Scientist: A loop glutamate stands out on our target, an ArsR family transcriptional regulator from Alphaproteobacteria, because two helices of the starting minibinder meet it.

The target is: MSGNVFEGYSDHFDAEVRLVILKALADEPAKAMSDSLIMVVLKEFAVRRSREYLHTQLDWLERQAGAVRLRKAGTAIIAHLTERGQEHLDRDGMIVGIKQPSLPR

The 68-residue binder starts as: SIKRFLRKVRRIYRKNEDDFEEFKKELAEAKKEAAEEVGDDPEELELVKDIADNYYALREMEYEDRNQ

Here is the predicted structure of the unmutated complex.
Amino acid sequence: MSGNVFEGYSDHFDAEVRLVILKALADEPAKAMSDSLIMVVLKEFAVRRSREYLHTQLDWLERQAGAVRLRKAGTAIIAHLTERGQEHLDRDGMIVGIKQPSLPR
Amino acid sequence: SIKRFLRKVRRIYRKNEDDFEEFKKELAEAKKEAAEEVGDDPEELELVKDIADNYYALREMEYEDRNQ
């Protein structure tokens, strides 16, 4: 058994946060958003975690999932939605570790 | 309100894809107006700043990419 019950809860919570991030990026004109504005989005979804937590999720989304690409712009970190991330949102190839988007009717 | 400001900034961002100087001018004007409407609420003033900084960083990055 690779984890404990608290690890399982963390993985599930993380998977939901990751989906929220991808959806927020997809709704933007540039398919991109700064970490500061992503923090605002997460707060609207009752996710009250640190900026360090967000950076951990963004690193995972880039390195493990390939669902975002990160660039520094001054002190900001800009997350760009990739084609792979859009495919997950379109249900055209699921990414393990990101919650599945709801089906349209 | 903050939602109205966000909608306005998104419009300014989309409208000024090719004119970074006009983008900066319109963004600064919208930010000033929003800050005046918010008044003395530090939490809402920070939201105005975060929203404006987001779109400024995006346009600045694009401008620098084109004009290296």

Colleague: That is target E28, which forms a salt bridge with R10 on binder helix 1 and a hydrogen bond with Y55 on binder helix 3. All structures and outcomes here are computed, not measured, and may be mistaken.

Scientist: What does N to I at position 54 do? This helix 3 asparagine lies against target S34 and L37, hydrogen bonding to the serine's backbone and side chain.

Colleague: Predicted affinity falls sharply, and the binder cannot be placed reliably. Isoleucine's side chain cannot make those hydrogen bonds, which probably costs an anchor.

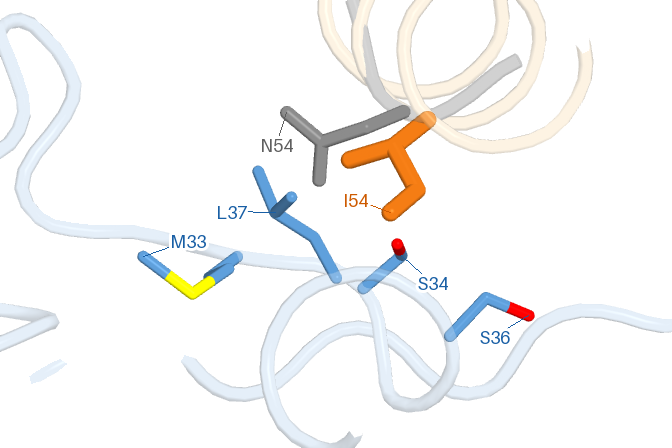
N to I at position 54, overlaid on the earlier pose, with the old side chain gray, the new orange, and target M33, S34, S36 and L37 blue. Each close-up shows one of several predicted models, with close polar atoms joined by dashes; a bond that most other predictions lack is treated as absent in the text.

Scientist: And L to I at position 58, which rests on target A32 and I78?

Colleague: This is predicted to stabilize the complex greatly and becomes the current lead. Isoleucine keeps both partners, while binder R10 gains a hydrogen bond to the target's D27 backbone. Branching nearer the main chain may fit this nonpolar patch better.

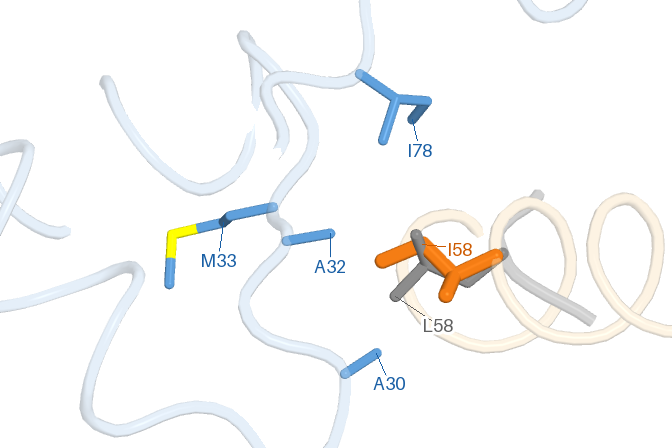
L to I at position 58, beside target A32 and I78.

Scientist: The next step pairs N to Q at position 54, the partner of target S34, with A to I at position 57, which grazes target A73 and I78.

Colleague: Predicted affinity falls steeply. Glutamine keeps the serine bonds and isoleucine settles against A73 and I78, but binder R10 loses its backbone bond. The added bulk may shift the binder.

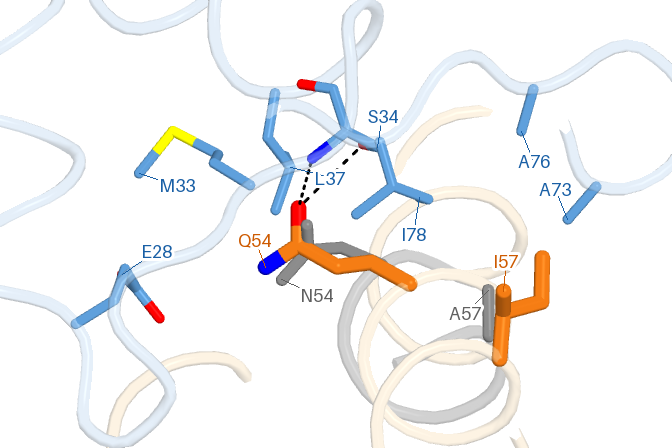
N to Q at position 54 and A to I at position 57, with target S34, L37, A73 and I78.

Scientist: What about R to L at position 10 with E to V at position 62? The arginine holds target D27 and E28, and the glutamate brushes target A30.

Colleague: Together they are predicted to destabilize the complex severely. Leucine touches only target P29, valine has no lasting partner, and binder Y13 and R14 lose loop contacts. Removing the salt bridge plausibly contributes.

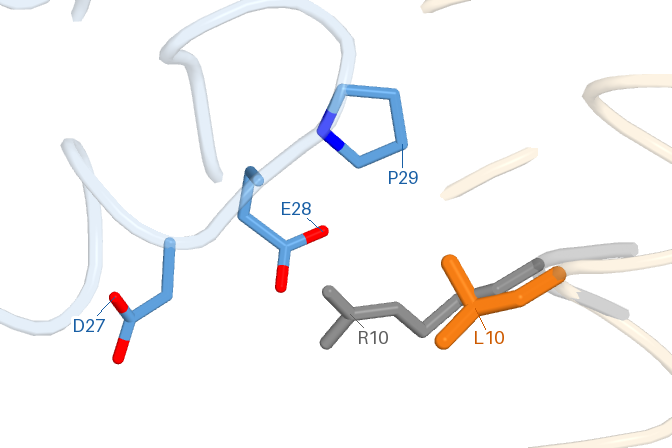
R to L at position 10, near target D27, E28 and P29.

Scientist: Suppose it is R to K at position 10, plus Y to I at position 13, whose ring covers target P29 and A30?

Colleague: There is a large fall in predicted affinity. Lysine keeps the salt bridge but not the backbone bond, and binder I13 and R14 lose hold of the loop. Charge alone seems insufficient here, though either change could be responsible.

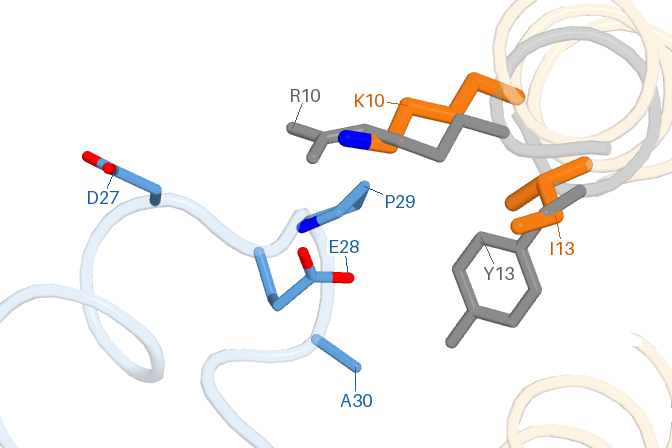
R to K at position 10 and Y to I at position 13, along target D27 to A30.

Scientist: On helix 3, binder M61 leans on target R71 and I78. How does M to F at position 61 fare?

Colleague: It is predicted to destabilize the complex strongly. The ring keeps those partners and adds target A73, but may be too broad and rigid to sit comfortably on these strands.

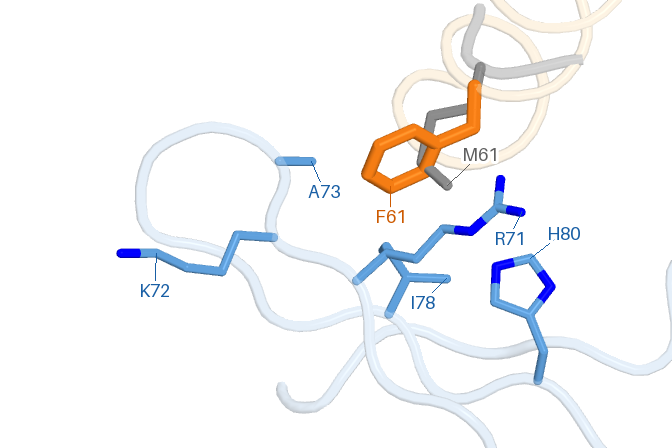
M to F at position 61, facing target R71, A73 and I78.

Scientist: Then take M to L at position 61, together with L to Y at position 6, which has no regular target contact.

Colleague: Predicted affinity rises, and both changes join I58 in the current lead. Tyrosine hydrogen bonds to target E28, while binder Y55 stops packing there but keeps its own bond. Leucine meets target R71, A73 and I78. The new hydroxyl, the compact nonpolar side chain, or both may explain the gain.

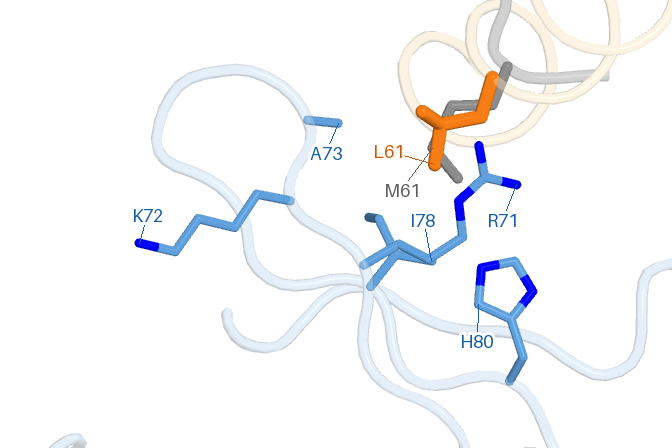
M to L at position 61, against target R71, A73 and I78.

Scientist: What follows from E to D at position 43, which has a salt bridge to target K43?

Colleague: Predicted affinity holds about level, so the current lead stays. The shorter aspartate loses the bridge, suggesting that this pairing contributes little.

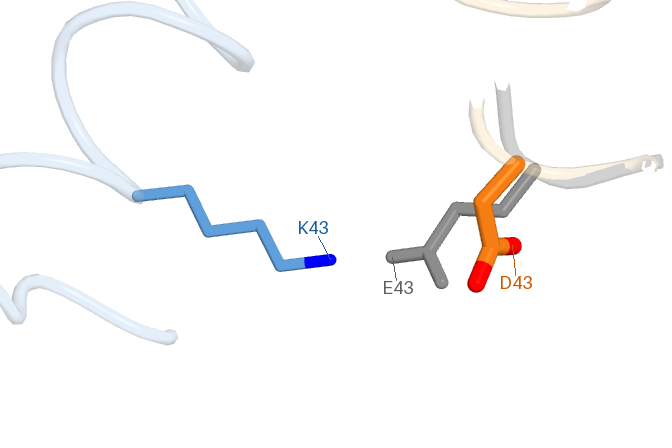
E to D at position 43, near target K43.

Scientist: And E to V at position 62 alone, at the fringe of target A30?

Colleague: Predicted affinity falls. Valine makes no persistent contact, and binder I58 adds target M33. The contacts hardly explain this, though valine is generally less suited to a helix.

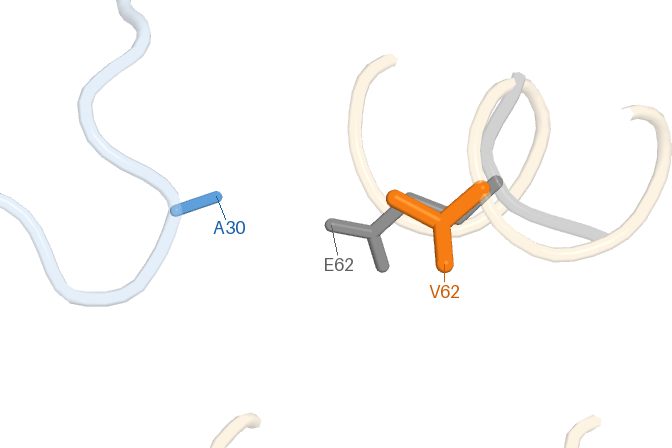
E to V at position 62, near target A30.

Scientist: Consider Y to F at position 13, over target P29 and A30, with D to A at position 50, which skims target S36 and V40.

Colleague: Predicted affinity is essentially unchanged, and neither change is kept. Phenylalanine preserves the loop contacts, while alanine has no steady partner. The ring apparently suffices without its hydroxyl, and the aspartate looks dispensable.

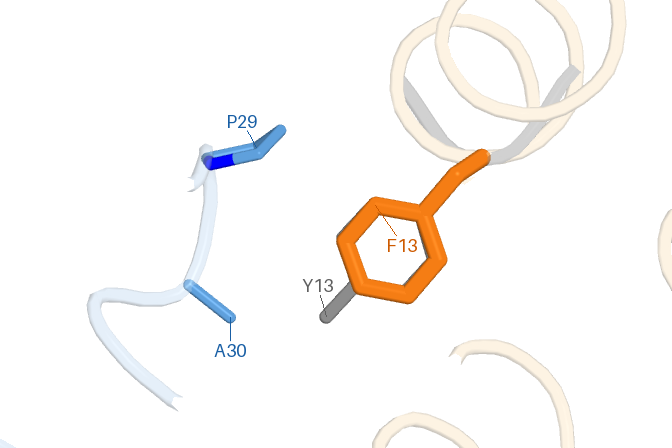
Y to F at position 13, over target P29 and A30.

Scientist: How about R to A at position 14 and D to Y at position 65? The arginine touches target P29, and the aspartate forms a salt bridge with target R71.

Colleague: This step is predicted to destabilize the complex. Alanine loses the proline, and tyrosine lies against R71 without complementing its charge. Either loss could matter.

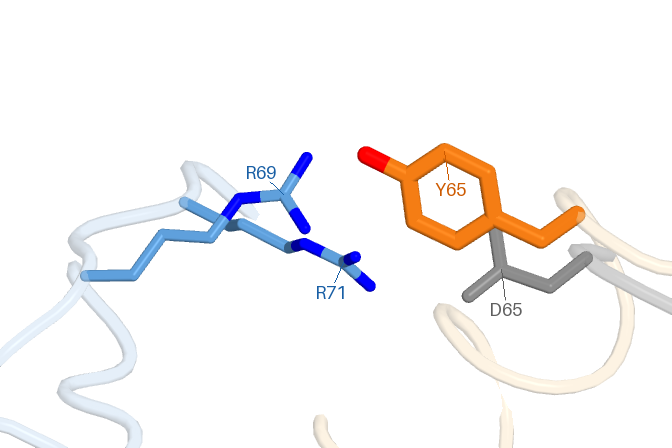
D to Y at position 65, with target R69 and R71.

Scientist: What does N to Q at position 54 do by itself? The asparagine now nestles against target M33, S34 and L37, bonded to the serine.

Colleague: Predicted affinity falls. All those contacts survive, and binder I51 and A57 gain packing on target L37 and I78, respectively, so the contacts offer no explanation. Perhaps the longer, more flexible amide costs more to hold in place.

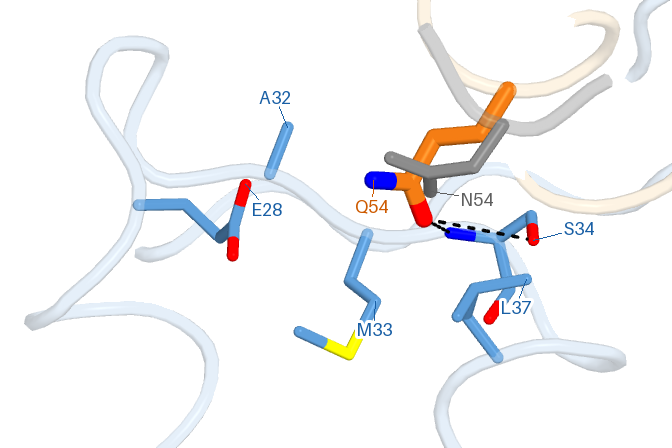
N to Q at position 54, beside target M33, S34 and L37.

Scientist: Next is R to K at position 14, against target P29, with E to D at position 46, which has no steady target partner.

Colleague: Predicted affinity stays about the same, and the current lead stands. Lysine still touches the proline, probably through its similar hydrocarbon stem, and aspartate remains off the interface.

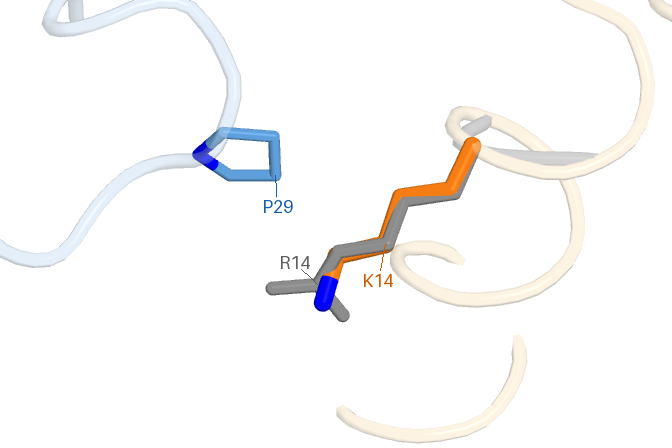
R to K at position 14, beside target P29.

Scientist: What happens with L to F at position 61, where leucine sits across target R71, A73 and I78?

Colleague: Predicted affinity falls a long way. Phenylalanine meets the same residues and binder D50 comes to rest on target S36, so lost contacts are not the explanation. Having trailed both methionine and leucine, the ring is probably the wrong shape here.

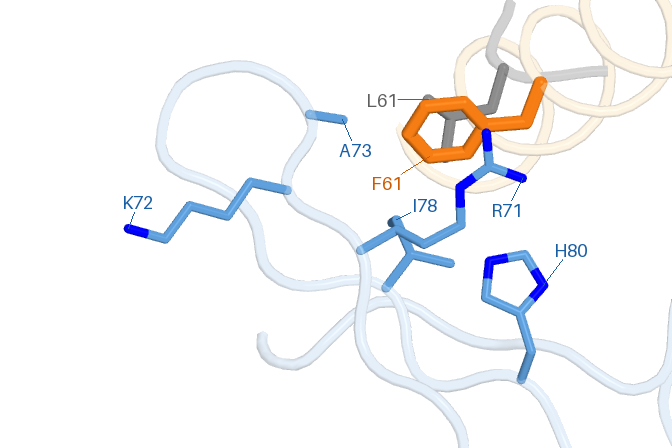
L to F at position 61, facing target R71, A73 and I78.

Scientist: And A to R at position 57, just within reach of target A73 and I78?

Colleague: The step is predicted to be roughly neutral and is not carried forward. Arginine rests against A73, and its flexibility may let it fit without adding much.

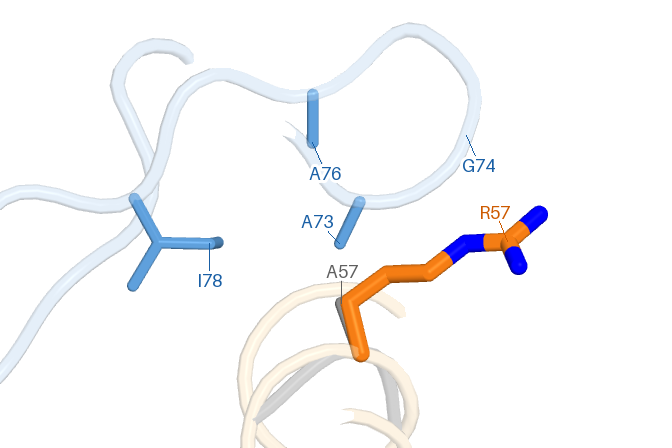
A to R at position 57, near target A73 and I78.

Scientist: What of N to K at position 54 with I to Q at position 58? The asparagine bonds to target S34, and the isoleucine covers target A32 and I78.

Colleague: The pair is predicted to destabilize the complex greatly, and no dependable binding arrangement emerges. Lysine probably cannot reproduce the amide's bonds, and glutamine would bring a polar group to a nonpolar patch, though their effects cannot be separated.

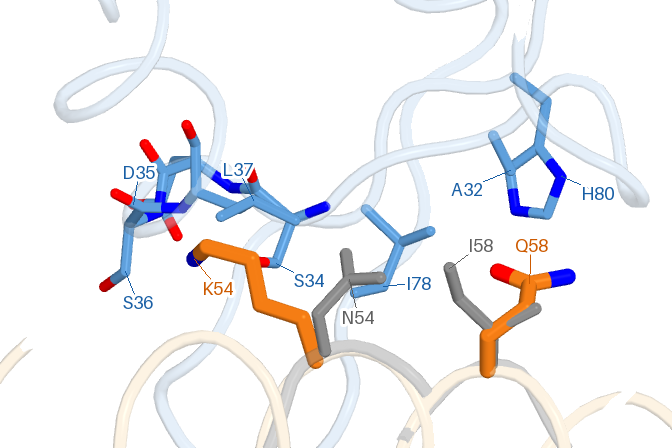
N to K at position 54 and I to Q at position 58, overlaid on the earlier pose, with target A32, S34, L37 and I78.

Scientist: Which design comes out best overall?

Colleague: The one carrying L to Y at position 6, L to I at position 58 and M to L at position 61. Its predicted affinity is far above the starting design's, and its interface is modelled with confidence.

Its sequence is: SIKRFYRKVRRIYRKNEDDFEEFKKELAEAKKEAAEEVGDDPEELELVKDIADNYYAIRELEYEDRNQ

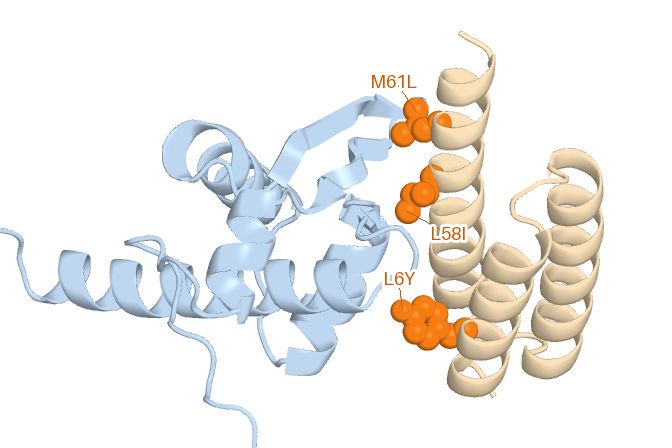
The whole final complex, with the target pale blue, the binder pale orange, and side chains that differ from the start as orange spheres.

Scientist: So what does this target want from a binder?

Colleague: On binder helix 3, the predictions favor asparagine at 54, whose short amide bonds to target S34, and compact nonpolar side chains against the strands around target I78. Isoleucine at 58 is the clearest gain, while leucine at 61 shares its credit with tyrosine at 6.

At the target's loop, they favor surrounding E28 with binder R10, Y6 and Y55, and covering target P29 and A30 with an aromatic ring at 13. A long side chain at 14 and an acid at 65, opposite target R71, also seem worth keeping, while binder positions 43, 46 and 50 look more tolerant.

They weigh against replacing binder N54, even with glutamine, and against phenylalanine at 61 or valine at 62. Losing R10, or placing isoleucine at 13 or 57 or glutamine at 58, also looks risky, though that evidence comes only from paired changes.